# Mutations in a minibinder against a Bacteroidota HEPN domain-containing protein

The starting design is a 92-residue minibinder that rests its first two helices, and the loop between them, against a mostly helical surface of a HEPN domain-containing protein from Bacteroidota. All structures and binding outcomes here come from prediction, and none from measurement.

Target sequence: METKVRGLFEEAFQKLEAAGEELCRPEEDVVSFLVCKHSQAAIENFLKGYLLKNNIEPKDYSNISSLYNKCLELNSNFSEIDLSNFTCKSYKPDSRSCTSISKVSGCFDIAGNLNSFLKKEKAFI

Starting design: MRISRRNLRIIRDFIRLYEFALRKIRRENDIFRRPVLKAFTENERRIEEVIRFYVRNATDPGDRALAEYALRAFGEMKRIREEFERRVAAEQ

On binder helix 1, Arg9, Asp13, Arg16 and Leu17 follow the target from Leu23 to Glu28, while Lys24 and Arg27 reach target Phe108, Asp109 and Asn113. On helix 2, Ile31, Phe32, Pro35 and Val36 cover target Phe13, Phe108, Gly20, Glu21 and Cys24, and Arg34 pairs with target Glu17.

## Round 1: E49R

E49R, on helix 2, ranks lower than the starting design. Binder Glu49 has no lasting contact with the target, yet the variant cannot be placed reliably. The contacts do not explain the cost of this charge reversal.

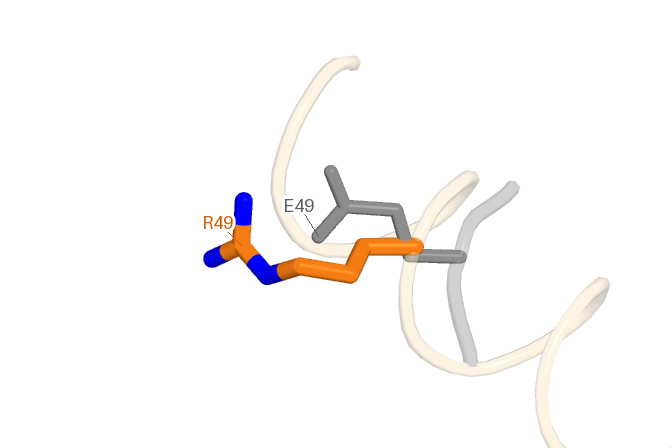
E49R, with the old side chain gray and the new one orange; target residues, otherwise blue, are too distant to be drawn. These views use one predicted model apiece and draw its polar contacts as dashes; the discussion ignores those that don't recur across predictions.

## Round 2: P35N

The calculation disfavors P35N. Binder Pro35, on helix 2, lies against target Gly20 and Glu21, and with asparagine the binding mode becomes uncertain. Glycine leaves a shallow patch on a helix, which probably suits nonpolar atoms better than an amide needing hydrogen-bond partners.

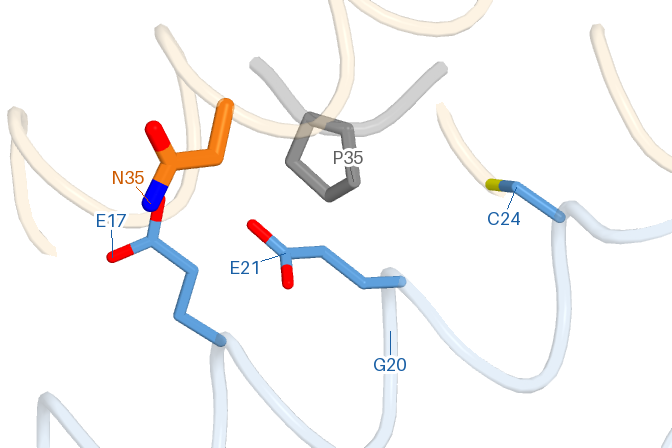
P35N laid onto the earlier pose, with target Glu17, Gly20, Glu21 and Cys24.

## Round 3: R16D, L17Y and V36A

Together, R16D, L17Y and V36A rank lower. Binder Arg16 hydrogen-bonds to the backbone of target Leu23 and Arg25 and leans on target Glu27, while binder Leu17 and Val36 meet target Cys24. The variant has no dependable placement. Aspartate cannot donate those hydrogen bonds and may repel the glutamate, but its effect is not isolated.

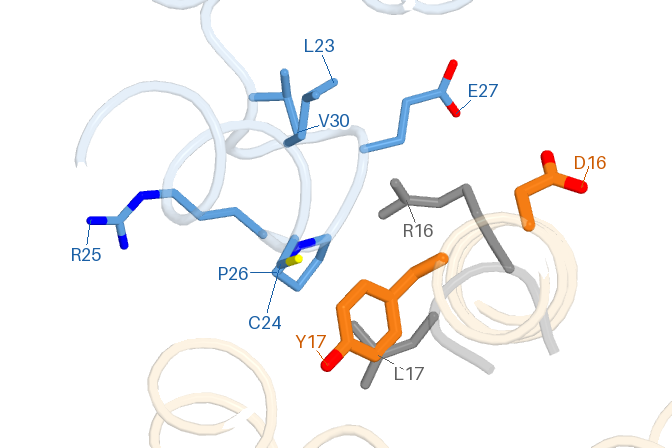
R16D and L17Y, with target Leu23 through Glu27 and Val30.

## Round 4: A39P

A39P is computed to be unfavorable. Binder Ala39 only grazes target Cys24, and the proline variant finds no clear position. Proline lacks a backbone amide hydrogen and may distort helix 2 here.

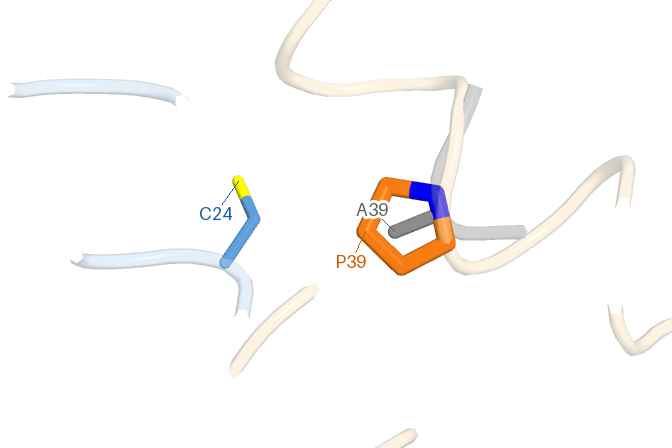
A39P laid onto the earlier pose, with target Cys24.

## Round 5: L17M

L17M ranks lower, so the starting design remains the running best. Binder Leu17 on helix 1 sits against target Cys24, whereas the methionine variant is not docked reliably. Both residues are hydrophobic, which suggests that leucine's branched shape matters.

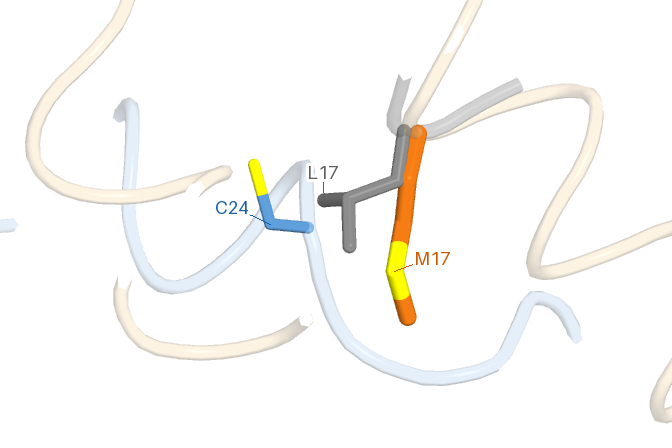
L17M beside target Cys24.

## Round 6: D30E

D30E is favored by the calculation and enters the running best. Neither aspartate nor glutamate at this helix 2 position holds a contact with the target. Elsewhere, binder Glu28 gains packing against target Gly112 and binder Ile31 against target Glu17, while binder Val36 loosens from target Cys24. The benefit may be indirect, perhaps through glutamate's greater preference for helices.

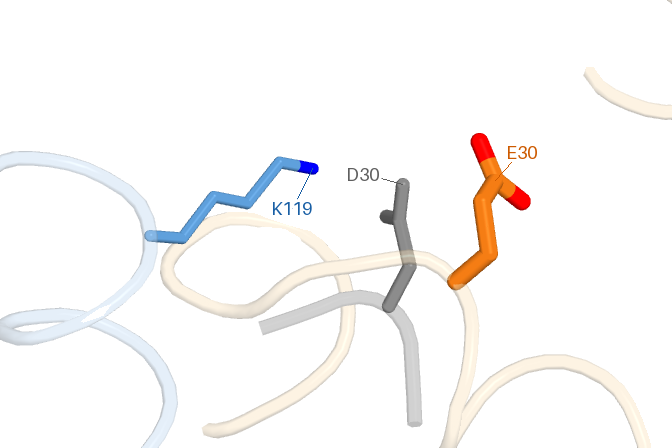
D30E with target Lys119.

## Round 7: I31L

I31L ranks far lower than the new running best. Binder Ile31, early in helix 2, now rests on target Leu16 and Glu17, and with leucine the complex is poorly defined. The two side chains are isomers, so branching probably matters in this setting.

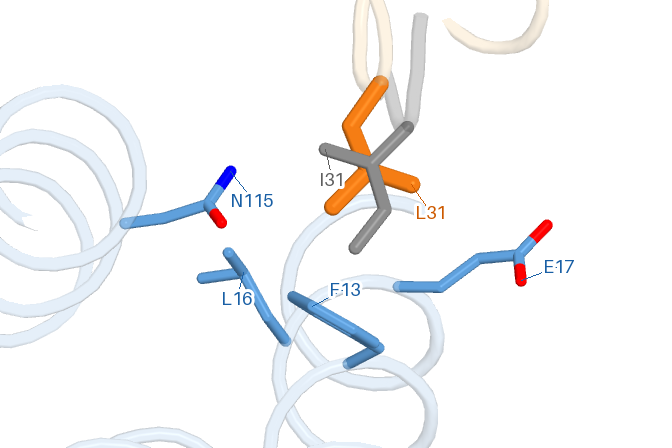
I31L with target Phe13, Leu16, Glu17 and Asn115.

## Round 8: R34A

The calculation strongly disfavors R34A. Binder Arg34 on helix 2 forms salt bridges with target Glu17 and Glu21. Alanine offers neither the charge nor the reach, a likely reason that the variant has no settled position on this acidic surface.

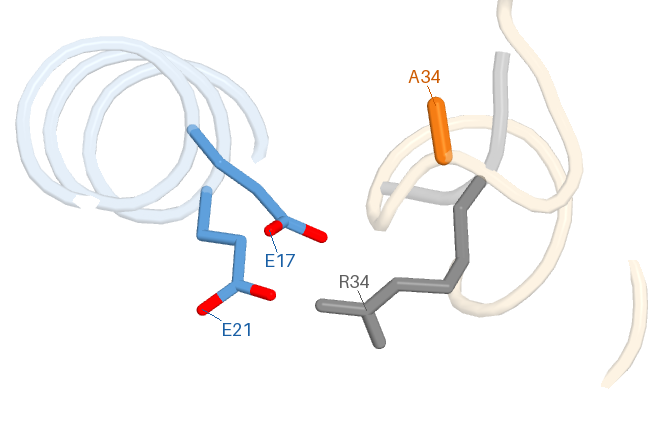
R34A laid onto the earlier pose, with target Glu17 and Glu21.

## Round 9: R27N

With R27N, the design ranks lower. Binder Arg27 on helix 1 brushes target Ser116, while asparagine keeps no contact. Binder Arg23 gains a hydrogen bond to target Ser105, and binder Pro35 and Val36 settle onto target Gly20 and Cys24. However, binder Glu28, Ile31 and Phe32 lose packing against target Gly112, Glu17 and Leu16, respectively, apparently a poor exchange.

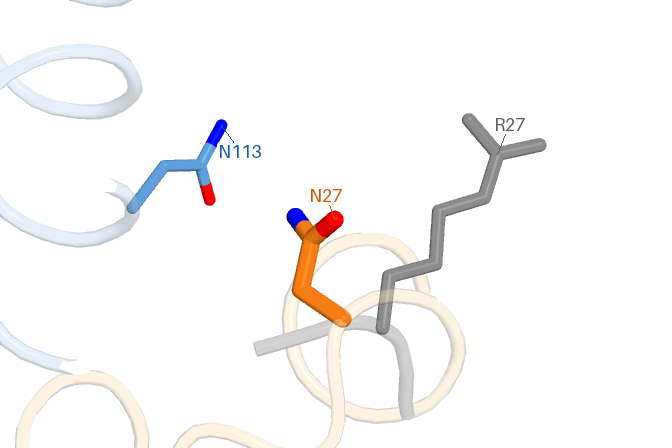
R27N with target Asn113, the old binder laid onto the new pose.

## Round 10: L17M, N29D and F32Y

The combination of L17M, N29D and F32Y is computed to be highly unfavorable. Beforehand, binder Leu17 meets target Cys24, the binder's loop residue Asn29 has no steady partner, and binder Phe32 lies against target Leu16 and Phe108. Afterward the docking is uncertain. A tyrosine hydroxyl may suit that nonpolar patch poorly, but L17M is already disfavored alone, and the blame cannot be apportioned.

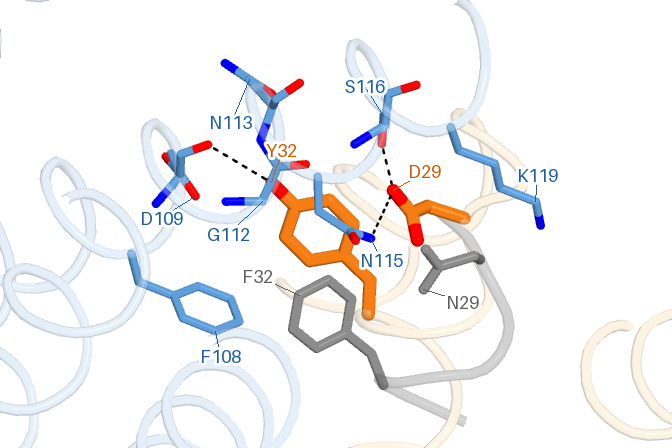
F32Y and N29D, with target residues including Phe108, Asp109, Gly112 and Asn115.

## Round 11: F20N

F20N ranks far lower. Binder Phe20 on helix 1 spans target Leu23, Cys24 and Phe108, linking two stretches of the site. The asparagine variant cannot be positioned with confidence, probably because a small polar group leaves this hydrophobic surface uncovered.

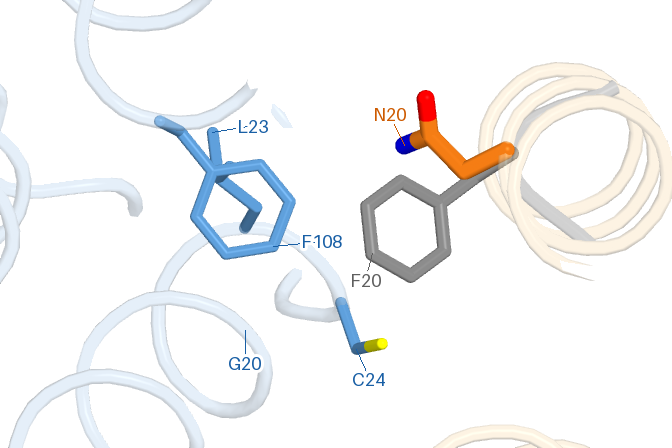
F20N laid onto the earlier pose, with target Gly20, Leu23, Cys24 and Phe108.

## Round 12: D13H, L17F and E28D

As a set, D13H, L17F and E28D are strongly disfavored. Binder Asp13 rests on target Pro26 and hydrogen-bonds to the backbone of target Glu27, despite their like charges. Binder Leu17 meets target Cys24, and binder Glu28 contacts target Gly112 and Ser116. No reliable arrangement emerges for the variant. Crowding by the rings or a shorter reach from the loop could outweigh any relief of repulsion.

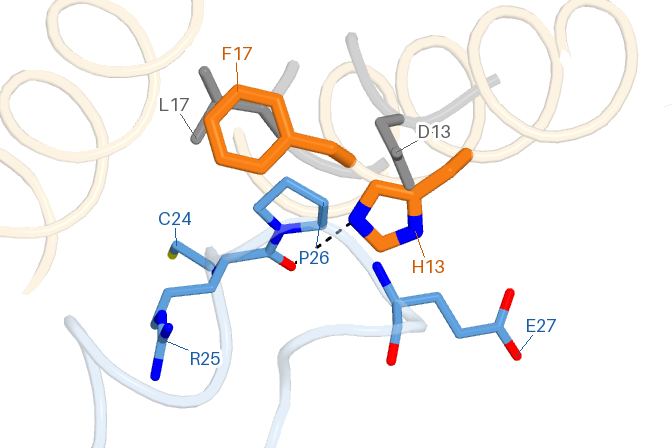
D13H and L17F, with target Cys24, Arg25, Pro26 and Glu27.

## Round 13: E28G, N29M and V36I

The variant with E28G, N29M and V36I ranks lower. In the running best, binder Glu28 ties the loop to target Gly112 and Ser116, binder Asn29 has no persistent contact, and binder Val36 skims target Cys24. The new complex is too uncertain to show what each replacement does.

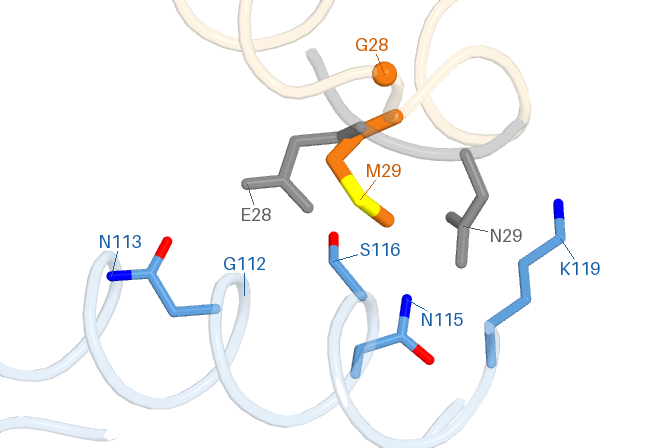
N29M and E28G laid onto the earlier pose, with target Gly112, Asn113, Asn115, Ser116 and Lys119.

## Round 14: E28G

E28G alone is computed to be very unfavorable. Binder Glu28 lies over target Gly112 and hydrogen-bonds to target Ser116, and without it the placement is unresolved. Glycine removes the side chain and may also make the loop too flexible.

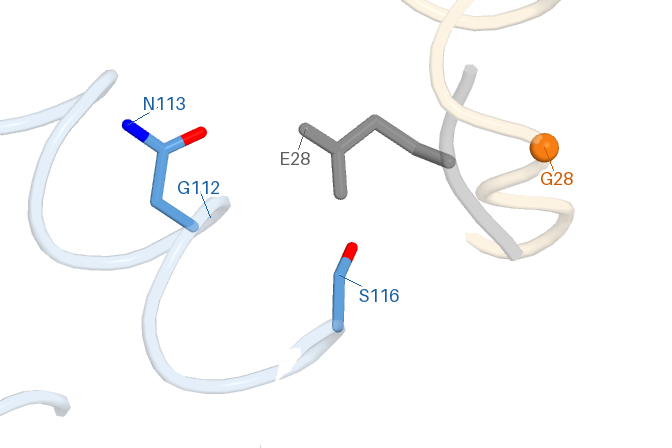
E28G laid onto the earlier pose, with target Gly112, Asn113 and Ser116.

## Round 15: A39K

A39K is strongly disfavored by the calculation. Binder Ala39 lightly touches target Cys24, and the lysine variant has no trustworthy fit. Since proline is also disfavored, this position seems to suit a small residue that supports the helix.

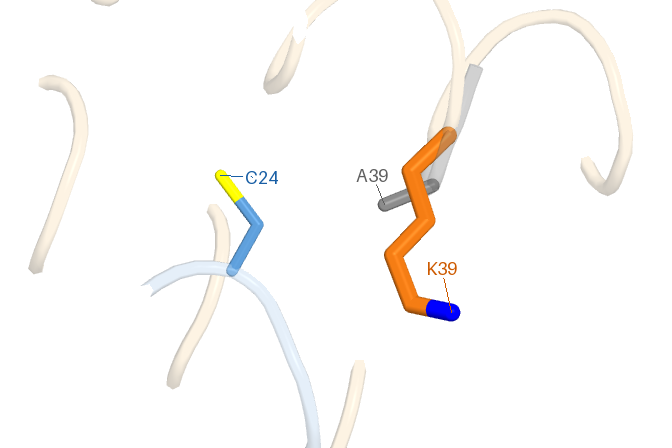
A39K beside target Cys24.

## Round 16: N29M

On its own, N29M ranks far lower. Binder Asn29 has no stable target contact in the running best, so contacts do not explain why methionine leaves the docking uncertain. Asparagine may help shape the loop. The round 13 combination loses less than either N29M or E28G alone, so the effects may not simply add.

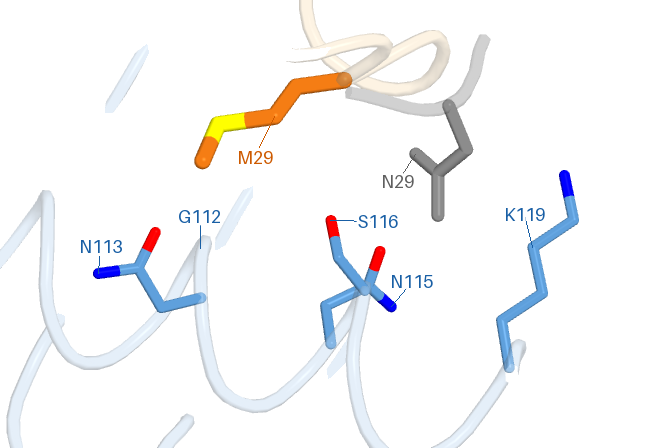
N29M with target Gly112, Asn113, Asn115, Ser116 and Lys119.

## Round 17: P35V

P35V ranks far higher and joins D30E in the running best. Binder Pro35 at this stage contacts only target Glu21, whereas valine covers target Gly20, Glu21 and Cys24. The gain comes even though binder Phe20 and Lys24 lose packing against target Phe108, and binder Glu28 against target Gly112. Valine probably fills the shallow patch better than proline, without the polarity of the asparagine tried earlier.

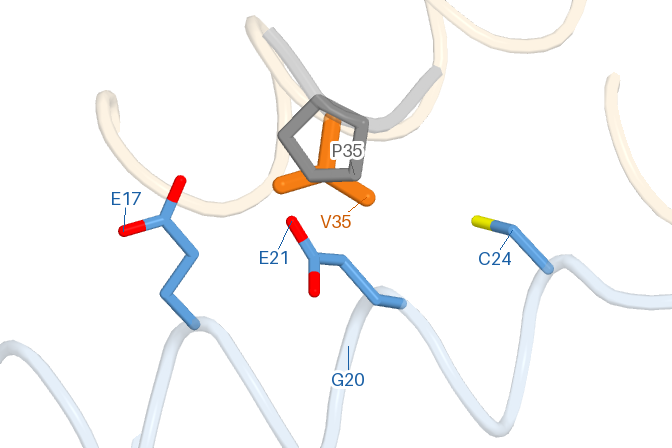
P35V with target Glu17, Gly20, Glu21 and Cys24.

## Round 18: K24Q, I31L and F32I

The calculation favors K24Q, I31L and F32I together, and all three are carried forward. Binder Lys24 has no regular partner by now, and glutamine just reaches target Phe108. Binder Leu31 keeps isoleucine's contacts with target Phe13 and Glu17. Binder Ile32 retains target Phe108 but trades target Gly20 and Cys24 for Leu16.

Elsewhere, binder Phe20 regains target Phe108, and binder Arg27 gains packing and a salt bridge with target Asp109. Packing is lost between binder Arg9 and target Glu28, and between binder Val35 and target Cys24. No single mutation can be credited. I31L alone ranks far lower in round 7, so its effect appears to depend on its neighbors.

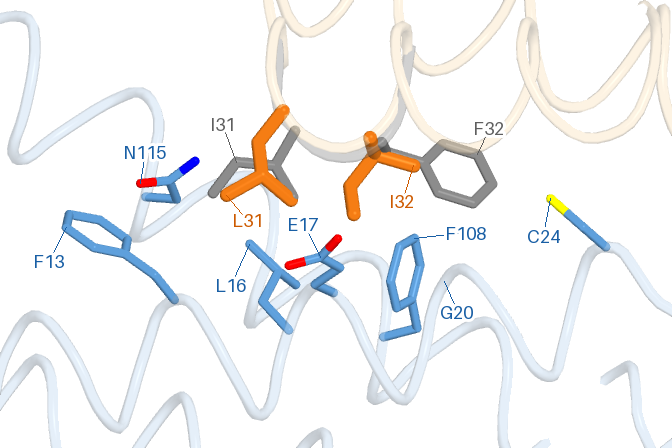
F32I and I31L, with target residues including Phe13, Leu16, Glu17 and Phe108.

## Round 19: N7D

N7D is computed to be highly unfavorable and is not kept. Neither residue at this helix 1 position maintains a contact with the target, so the contacts leave the drop unexplained.

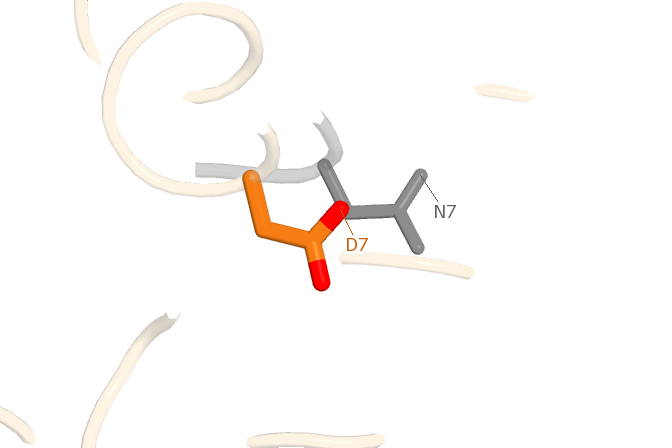
N7D, with no target residue near enough to be drawn.

## The design with K24Q, D30E, I31L, F32I and P35V

The overall best is the round 18 design, which ranks far higher than the start and has a confidently predicted interface.

Final design: MRISRRNLRIIRDFIRLYEFALRQIRRENELIRRVVLKAFTENERRIEEVIRFYVRNATDPGDRALAEYALRAFGEMKRIREEFERRVAAEQ

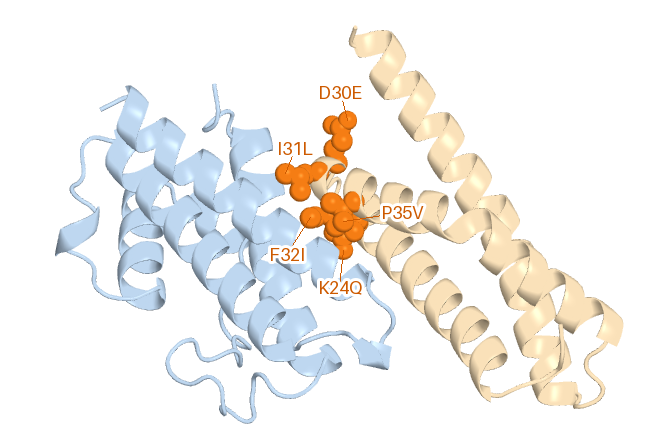
The whole final complex, with the target pale blue, the binder pale orange and side chains that differ from the start as orange spheres.

The predictions favor a nonpolar center on the binder. Its Leu17 and Val36 meet target Cys24, and its aromatic Phe20 spans target Leu23, Cys24 and Phe108. Binder Leu31 and Ile32 cover target Phe13, Leu16, Glu17 and Phe108, and their shapes are best judged together with their neighbors. Binder position 35 suits a compact hydrophobic residue, with valine giving the largest gain from a single mutation.

Around this center, the favored design meets target acids with arginine: binder Arg9 pairs with target Glu28, and binder Arg27 with target Asp109. Binder Asp13 and Arg16 hydrogen-bond to the target backbone between Leu23 and Glu27, and binder Asn29 to target Asn115. The calculation also prefers Glu28, Glu30 and Arg34 in the binder where tested, although they are not among the final contacts.

The predictions disfavor asparagine at binder positions 20, 27 and 35, methionine at 17 and 29, glycine at 28, alanine at 34, and proline or lysine in place of Ala39. They also disfavor the charge changes N7D and E49R, so a position without target contacts is not necessarily free to vary.